Target, an LprI N-terminal domain-containing protein (lysozyme inhibitor family) from Burkholderiales: MRLLSLLLASLTLTASALAAQPSSDAAFYLEASDCTAGFKDRVVQHLKQPPSDKRNQAILKDTEHGFVFIGVAYKKGLRNPEADQMLKAAEGRWSQLAPAQQASRLSRCTLQADHLMADVTSLERFLVRNRAQARVDKLLAKEQRPPAP

Starting antibody Fv: VH: QVQLVESGGGVVRPGRSLRLSCAASGFTFIAYRMNWVRQAPGKGLEWVAYIDSFGGGKYYRDSVKGRFTISRDDSKNTLYLQMNSLRTEDTAVYYCARGPISDGSWFSDGNELDVWGLGTTVTVSS VL: DIVMTQSPLSLSVTPGEPASISCRSSQSLLDSDGDYLLDWYLQKPGHSPQLLIYLLDHRASGVPDRFSGSGSGTEYTLKISRVEAEDVGVYYCMQDLQIPYTFGQGTKLEIK

Backbone model:
């Protein structure tokens, strides 16, 4: 009875857990902060590469993924200064991962971000993409900062 | 054409209330942080408040905190400023100004004000 | 609060000549991303303010290239390479690093 119950819970949990990790808001905030730290770090690494359309599209995609986590966290009620504190802690945890662990975590974060993008409303998705484009435009403008006359 | 139009200014006595409105057109209002900035007669510019997009927070200068409330109705593309317990030092032209697309979280996006309304005049006198 | 101090407070310039307006902050305006969060505005007589420069040195859309911004630390400068009659008005710097956002007291530019 116990073993059969665990197998049934495992099957239903895997299907539902991939679609909507609905434990608690605190658990979501932790996951969102860790994934955002990872996407932010990857944007920094991309910016070290020579400018190209391919690089810039990768920056945009990572930024969109970060902003969908932030947007959903804000919708659930996470606010500053708590949000900034959580991101700072997540950046610390991220820096202690080995490169292979970082790559594995970003793959999982990407799947989670893709699920969040599919689940938000069309308006929310537009706002996330618009916000990400605005941020990337500012990042790229810093690279092209005009010289003093 | 991107446009901001303020209304609701007037002449009131100290302690009274006014509500300012700012009608926005020509851009996706819900995506932008929105600001109020004021200018007393013959004086410089003074930032008053902003409200973030996307369920975001409201932020005020200390001298108006607790008396003024910024709000927005995204379905009407309208920004509001409720001004209670008005004082003579609140006398100014009040400008509505569009800020950046920002939620104020982990990226610093600044607060550049790239679109301004024509202003509405508030006079607080006995 | 971050105090912004402009100098000069008034400036008379011969048309075609350069002009320079200084702004000093009571602390660095450098953010965690390595950007200076300083903007410049022009308020022409009888008009609303208009954005000239953001992020220290980026011209806003439609602003002529004779306008340039620079600076570091706590000292910032708006330069006009050749002043034209349409440049008259009051110039304001603003810090947008932290709330409350604060303006300088303004610099009035006139034509000689």
């Amino acid at each position: 009875m116990r073993l059969l119950s665990l197998l049934l819970a495992s099957l239903t949990l895997t299907a539902s857990a991939l679609a909507a990790q609905p434990s608690s808001d605190a658990a979501f905030y932790l996951e969102a902060s860790d994934c955002t730290a990872g996407f932010k770090d990857r944007v920094v690494q991309h910016l070290k590469q020579p400018p190209s359309d391919k690089r810039n599209q990768a920056i945009l995609k990572d930024t969109e993924h970060g902003f969908v986590f932030i947007g959903v966290a804000y919708k659930k009620g996470l606010r500053n200064p708590e949000a900034d504190q959580m991101l700072k802690a997540a950046e610390g945890r991220w820096s202690q991962l080995a490169p292979a662990q970082q790559a594995s975590r970003l793959s999982r974060c990407t799947l989670q971000a893709d699920h969040l993008m599919a689940d938000v409303t069309s308006l929310e998705r537009f706002l996330v993409r618009n916000r990400a484009q605005a941020r990337v435009d500012k990042l790229l403008a810093k690279e092209q900062r005009p010289p003093a006359p | 054409q991107v446009q901001l139009v303020e209304s609701g200014g007037g002449v009131v006595r100290p302690g009274r209330s006014l509500r300012l409105s700012c009608a926005a057109s020509g851009f996706t209002f819900i995506a932008y942080r929105m600001n109020w900035v004021r200018q007393a007669p013959g004086k410089g510019l003074e930032w008053v408040a902003y409200i973030d997009s996307f369920g975001g927070g409201k932020y005020y200068r200390d001298s108006v905190k607790g008396r003024f409330t910024i709000s927005r109705d995204d379905s009407k593309n309208t920004l509001y400023l409720q001004m209670n317990s008005l004082r003579t030092e609140d006398t100014a032209v009040y400008y509505c100004a569009r800020g950046p697309i920002s939620d104020g979280s982990w990226f610093s996006d600044g607060n550049e004000l790239d679109v301004w309304g024509l202003g509405t005049t508030v006079t607080v006198s006995s | 609060d971050i105090v912004m101090t402009q100098s000069p407070l008034s400036l008379s310039v011969t048309p075609g000549e350069p002009a320079s307006i200084s702004c000093r902050s009571s602390q660095s305006l450098l953010d965690s991303d390595g950007d200076y969060l300083l903007d410049w505005y022009l308020q022409k007589p009888g008009h609303s303010p208009q954005l000239l420069i953001y992020l220290l040195d980026h011209r806003a859309s439609g602003v002529p290239d004779r306008f340039s911004g620079s600076g570091s630390g706590t000292e910032y400068t708006l330069k006009i390479s050749r002043v034209e009659a349409e440049d008259v008005g009051v110039y304001y710097c603003m810090q947008d690093l932290q709330i409350p956002y604060t303006f300088g007291q303004g610099t009035k530019l006139e034509i000689k």

The site is mostly helical. Heavy-chain W106 and F107, in CDR-H3, lie on a largely nonpolar patch formed by target T36, F67, I70 and L87. Nearby, target R131, R135, K138, K142 and R145 make a basic stretch that pairs with acidic residues from both antibody chains. Numbering is sequential along each chain.

All structures and binding outcomes here are predictions, with no measurements behind them. Each design is built on and compared with the reference, the best design so far, which is initially the starting Fv.

Heavy-chain S102W + W106S comes out far behind in the prediction. In the reference, heavy-chain S102 only grazes target R131, while W106 rests against target T36, I70 and L87. The variant has no reliable pose. Serine probably cannot cover that patch as tryptophan does, though the added bulk at 102 may also matter.

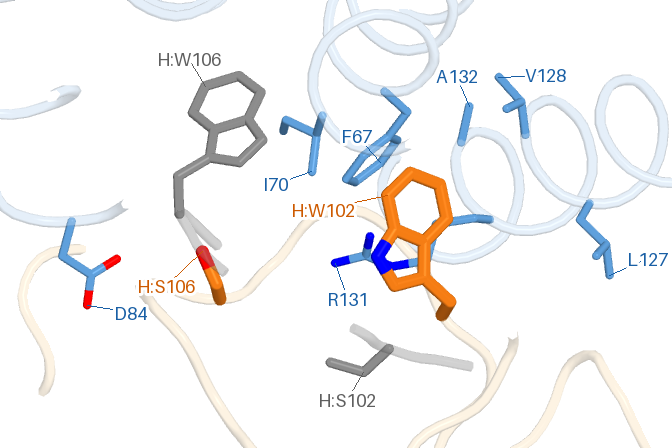
Heavy-chain S102W + W106S overlaid on the reference pose near target I70 and R131, with old side chains gray, new ones orange and target residues blue. Only one of the repeated predictions is pictured each time, with dashes for its possible hydrogen bonds; a bond that most other predictions lack is treated as absent in the text.

Heavy-chain G110L + light-chain D57M is predicted to weaken binding. The glycine has no steady target contact, whereas the aspartate forms a salt bridge with target R145. The new complex is uncertain, so either a constrained CDR-H3 or the loss of a polar partner for the arginine could be responsible.

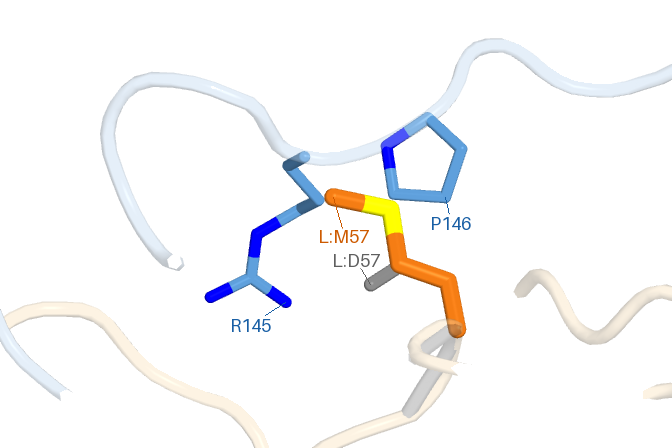
Light-chain D57M overlaid on the reference pose beside target R145 and P146.

Heavy-chain D109W + light-chain L55Q is expected to reduce affinity. Heavy-chain D109 bridges target R131 and R135, and its backbone hydrogen-bonds to target K138. Light-chain L55 merely brushes target R145. The new contacts are unresolved, but tryptophan cannot supply the charge those salt bridges need.

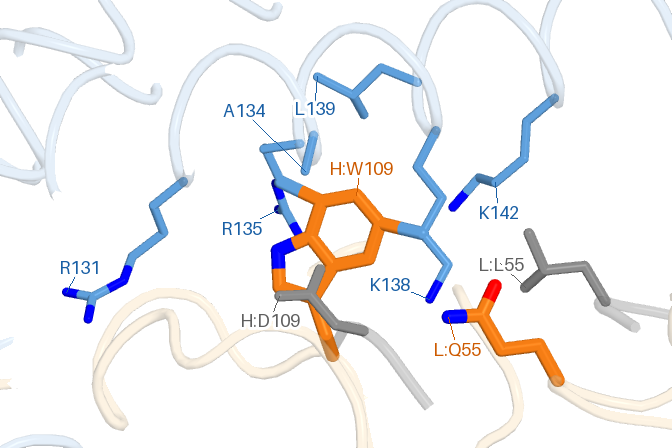
Heavy-chain D109W + light-chain L55Q with target R131, R135 and K138.

Heavy-chain D103R + light-chain D35T comes out about level in the prediction and is not kept. The new arginine still touches target R131, but loses the salt bridge and sits near the like charge of target K138. The threonine gives up bridges to target K142 and R145. These pairings appear dispensable, although a new contact between heavy-chain Y59 and target N80 may compensate.

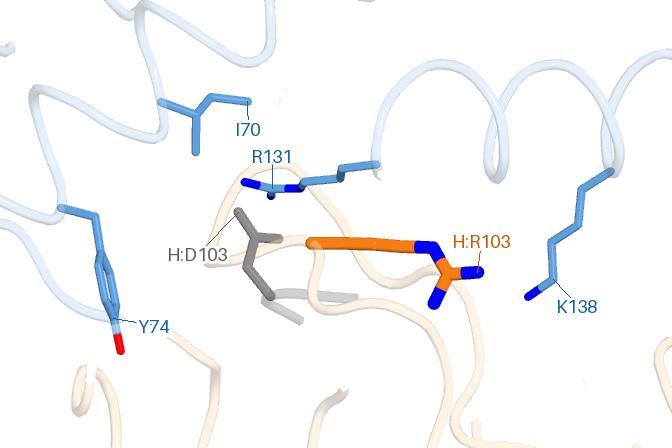
Heavy-chain D103R among target Y74, R131 and K138.

With heavy-chain I101L + light-chain L55Q, predicted binding weakens. Heavy-chain I101 fits against target N130, R131 and A134, and the variant cannot be placed with confidence. Leucine's different branching may suit that helix less well, but the glutamine, shared with another design that falls behind, could also be the cause.

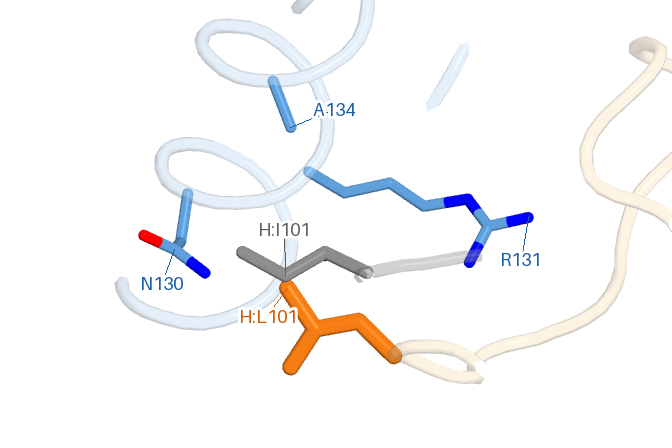
Heavy-chain I101L beside target N130, R131 and A134.

Heavy-chain S105R + D109L is expected to reduce affinity sharply. The small serine lies against target Y74, and the aspartate pairs with target R131 and R135. No dependable pose emerges. Removing an acid while adding a bulky cation plausibly suits this basic surface poorly.

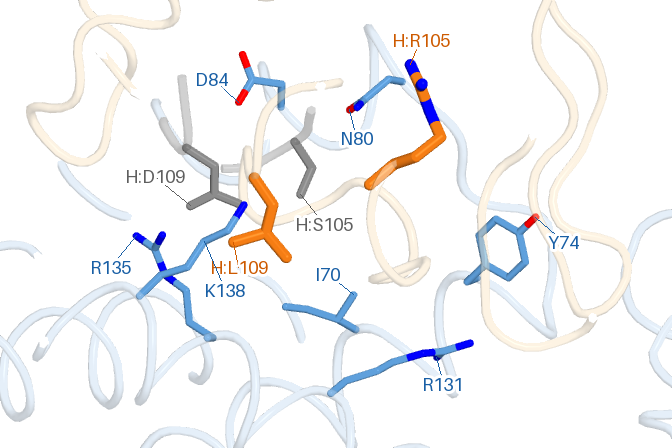
Heavy-chain S105R + D109L with target Y74, N80, R131 and R135.

Heavy-chain I30L + D109G falls behind in the prediction. The isoleucine touches target L123 in the reference, and the variant's contacts are uncertain. Leucine keeps that position nonpolar, so the likelier cost is glycine, which removes the salt bridges and may loosen the loop.

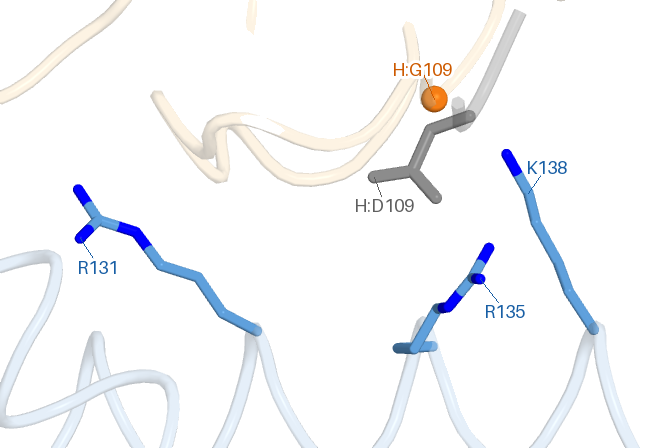
Heavy-chain D109G near target R131, R135 and K138.

Heavy-chain W106P + D109T is predicted to weaken binding. It removes both the ring on the nonpolar patch and the charge facing target R131 and R135, and proline also restricts the backbone. Without a trustworthy pose or single substitutions, these effects cannot be separated.

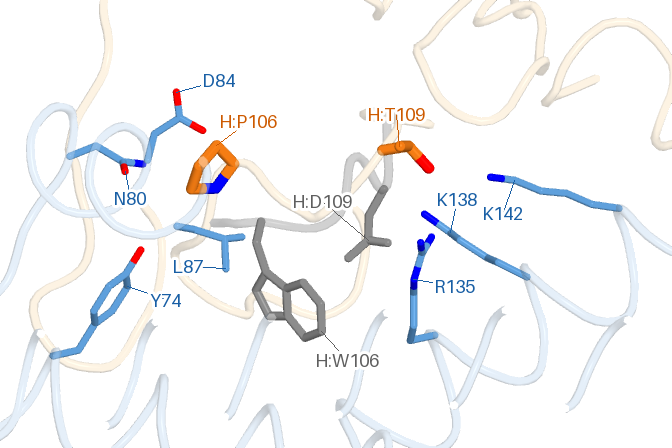
Heavy-chain W106P + D109T with target L87, R135 and K138.

Heavy-chain A31L + S53Y comes out ahead in the prediction and becomes the reference. Leucine settles against target L127 and N130, which alanine hardly reaches, and tyrosine meets target L127 and R131 where serine has no steady contact. The larger side chains probably fill space along this helix. Elsewhere, heavy-chain S102 gains a backbone hydrogen bond to target R131 and heavy-chain W106 reaches target S33, while heavy-chain F54 leaves target E124.

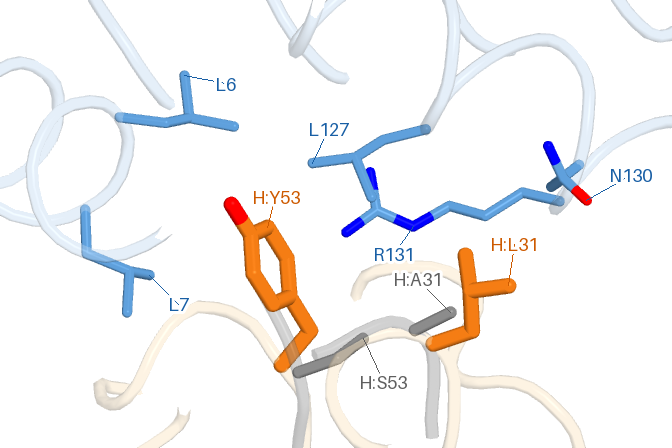
Heavy-chain A31L + S53Y beside target L127, N130 and R131.

For heavy-chain L31F + F107R, expected affinity drops steeply. In the reference, the leucine contacts target L127 and N130, and heavy-chain F107 nestles among target T36, K40, F67 and I70. The variant's placement is unclear. A charge in that largely nonpolar pocket is probably costly, and a ring at 31 may be too large.

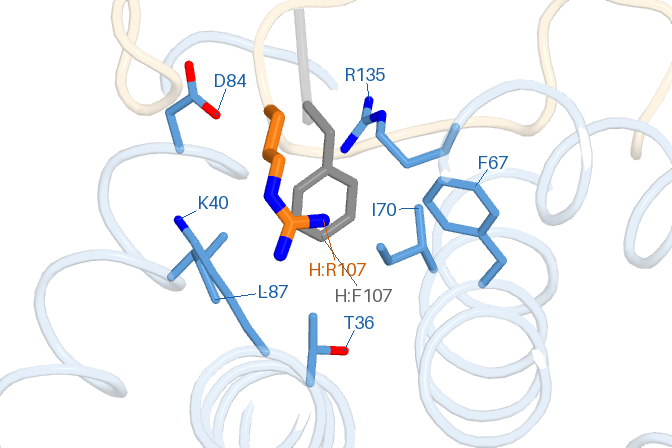
Heavy-chain F107R among target T36, K40, F67 and I70.

Heavy-chain F54I + light-chain H58L is predicted to strengthen binding, and both substitutions carry forward. Heavy-chain 54 goes from grazing target Y74 to no steady contact. Light-chain 58 trades a hydrogen bond with the backbone of target A141 for packing against A141 and K142. That nonpolar contact may explain the gain, though neither substitution is tested alone.

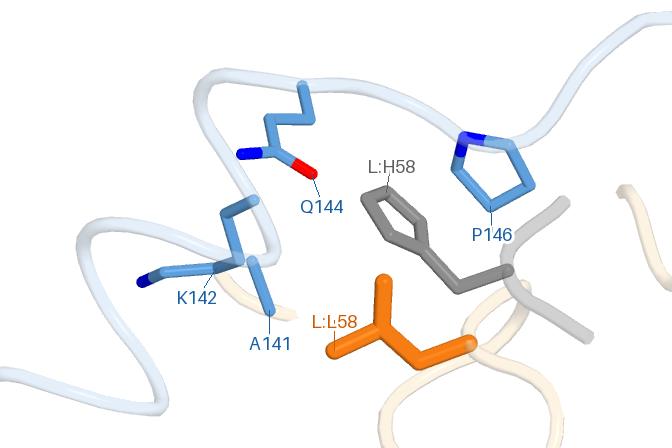
Light-chain H58L next to target A141 and K142.

Heavy-chain T28D + light-chain Y54W leaves predicted binding essentially unchanged, so the reference stands. Aspartate loses most of threonine's contact with target F126. The framework tryptophan leans on target K138, which tyrosine only skims, but heavy-chain E112 loses its salt bridge to that lysine. The gains and losses may cancel.

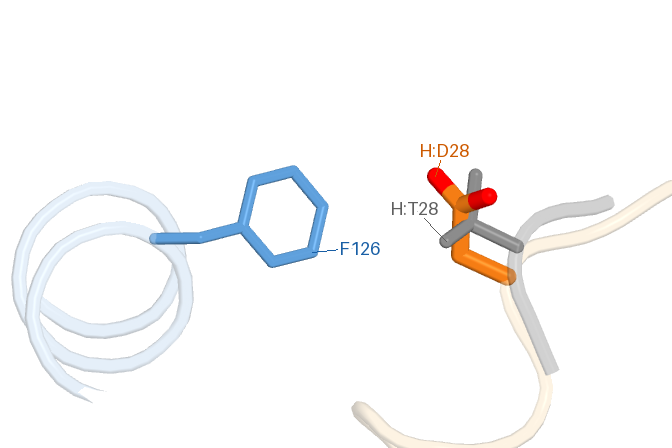
Heavy-chain T28D beside target F126.

Heavy-chain Y53N + G57E is expected to enhance affinity greatly, making this the new reference. Asparagine gives up most of tyrosine's contact with target L127. Where glycine offers a backbone hydrogen bond to target Y74, glutamate lies along target R79 and hydrogen-bonds to the backbone of target N80. Heavy-chain D52 and I54 now meet target Y74, with D52 also forming a hydrogen bond. Together, the substitutions seem to seat CDR-H2 more closely against this region.

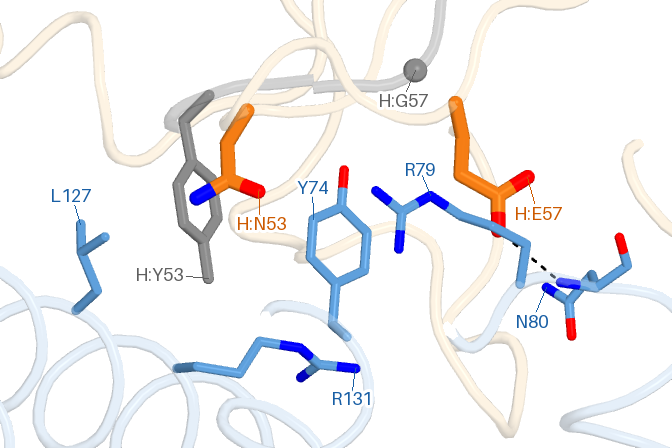
Heavy-chain Y53N + G57E with target Y74, R79, N80 and L127.

Heavy-chain G55M + S105R comes out behind in the prediction. Methionine adds contact with target Y74, and heavy-chain E57 gains a hydrogen bond to that tyrosine and a salt bridge to target R79. However, arginine loses serine's backbone hydrogen bond to target N80, heavy-chain D52 leaves target Y74, and heavy-chain G56 loses its backbone bond to target R79. The disrupted network apparently outweighs the additions.

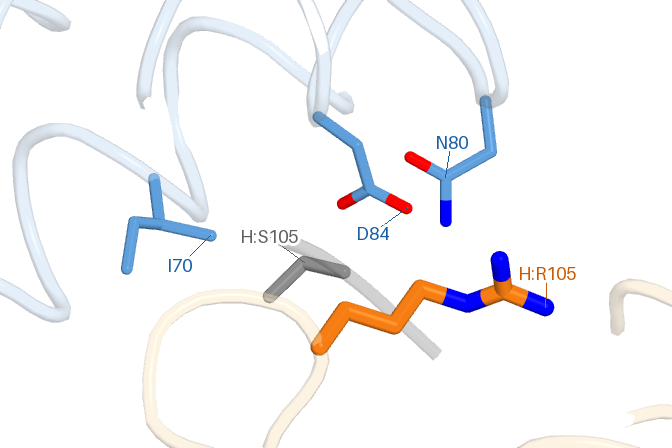
Heavy-chain S105R near target I70, N80 and D84.

Heavy-chain L113F + light-chain D57S makes little difference to expected affinity and is not carried forward. Neither residue at heavy-chain 113 steadily touches the target. Serine replaces the salt bridge to target R145 with a hydrogen bond, while heavy-chain W106 and light-chain L55 and L58 pick up contacts. A neutral polar group may therefore suffice at light-chain 57.

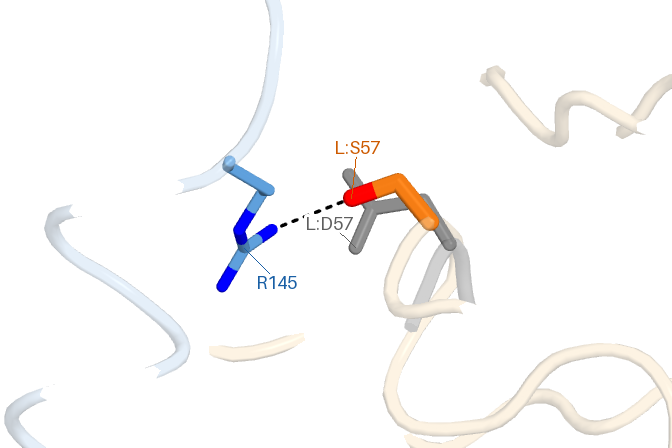
Light-chain D57S beside target R145.

Heavy-chain T28M + S105I is predicted to weaken binding substantially. Methionine keeps the contact with target F126, although heavy-chain L31 loses its own. Isoleucine touches target A83 but lacks the backbone bond to target N80, and heavy-chain D52 again parts from target Y74. The resemblance to G55M + S105R suggests that bulk at 105 disturbs these hydrogen bonds.

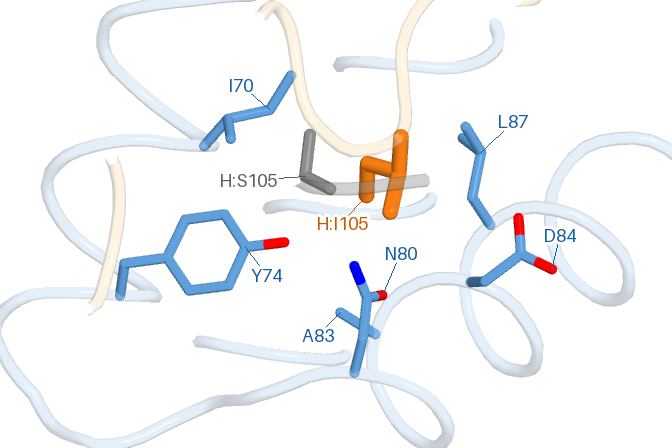
Heavy-chain S105I near target Y74, N80 and A83, with the reference binder overlaid on the new pose.

The best design overall carries heavy-chain A31L + S53N + F54I + G57E and light-chain H58L. It comes out far ahead of the start in the prediction, with a confidently modelled interface.

Its sequence: VH: QVQLVESGGGVVRPGRSLRLSCAASGFTFILYRMNWVRQAPGKGLEWVAYIDNIGGEKYYRDSVKGRFTISRDDSKNTLYLQMNSLRTEDTAVYYCARGPISDGSWFSDGNELDVWGLGTTVTVSS VL: DIVMTQSPLSLSVTPGEPASISCRSSQSLLDSDGDYLLDWYLQKPGHSPQLLIYLLDLRASGVPDRFSGSGSGTEYTLKISRVEAEDVGVYYCMQDLQIPYTFGQGTKLEIK

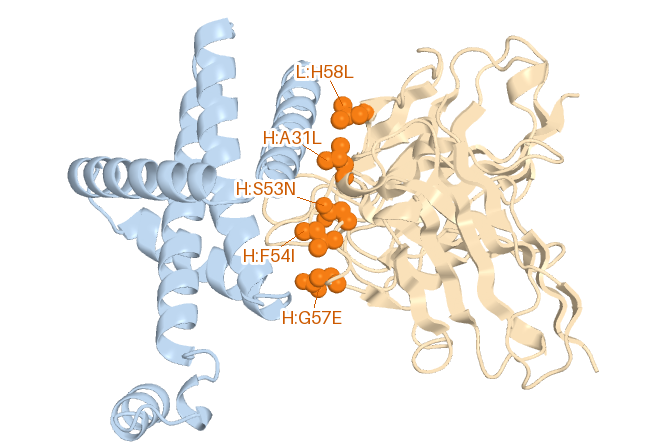
The whole final complex, with the target pale blue, the binder pale orange and side chains that differ from the start as orange spheres.

The predictions favor a CDR-H3 with aromatic residues at heavy-chain 106 and 107 on the patch around target I70 and L87, an acid at heavy-chain 109 facing target R131 and R135, and a small residue at heavy-chain 105 whose backbone can bond to target N80. Around this core, they favor leucine at heavy-chain 31 against target F126, L127 and N130, leucine at light-chain 58 against target A141, and a CDR-H2 in which heavy-chain D52, G56 and E57 engage target Y74, R79 and N80. The acids at heavy-chain 103 and light-chain 35 and 57 appear more replaceable.

The changes to avoid are removing the ring at heavy-chain 106, placing a positive charge at 107, enlarging 105 and neutralizing 109. Because the substitutions come in pairs, each single-position preference remains an inference.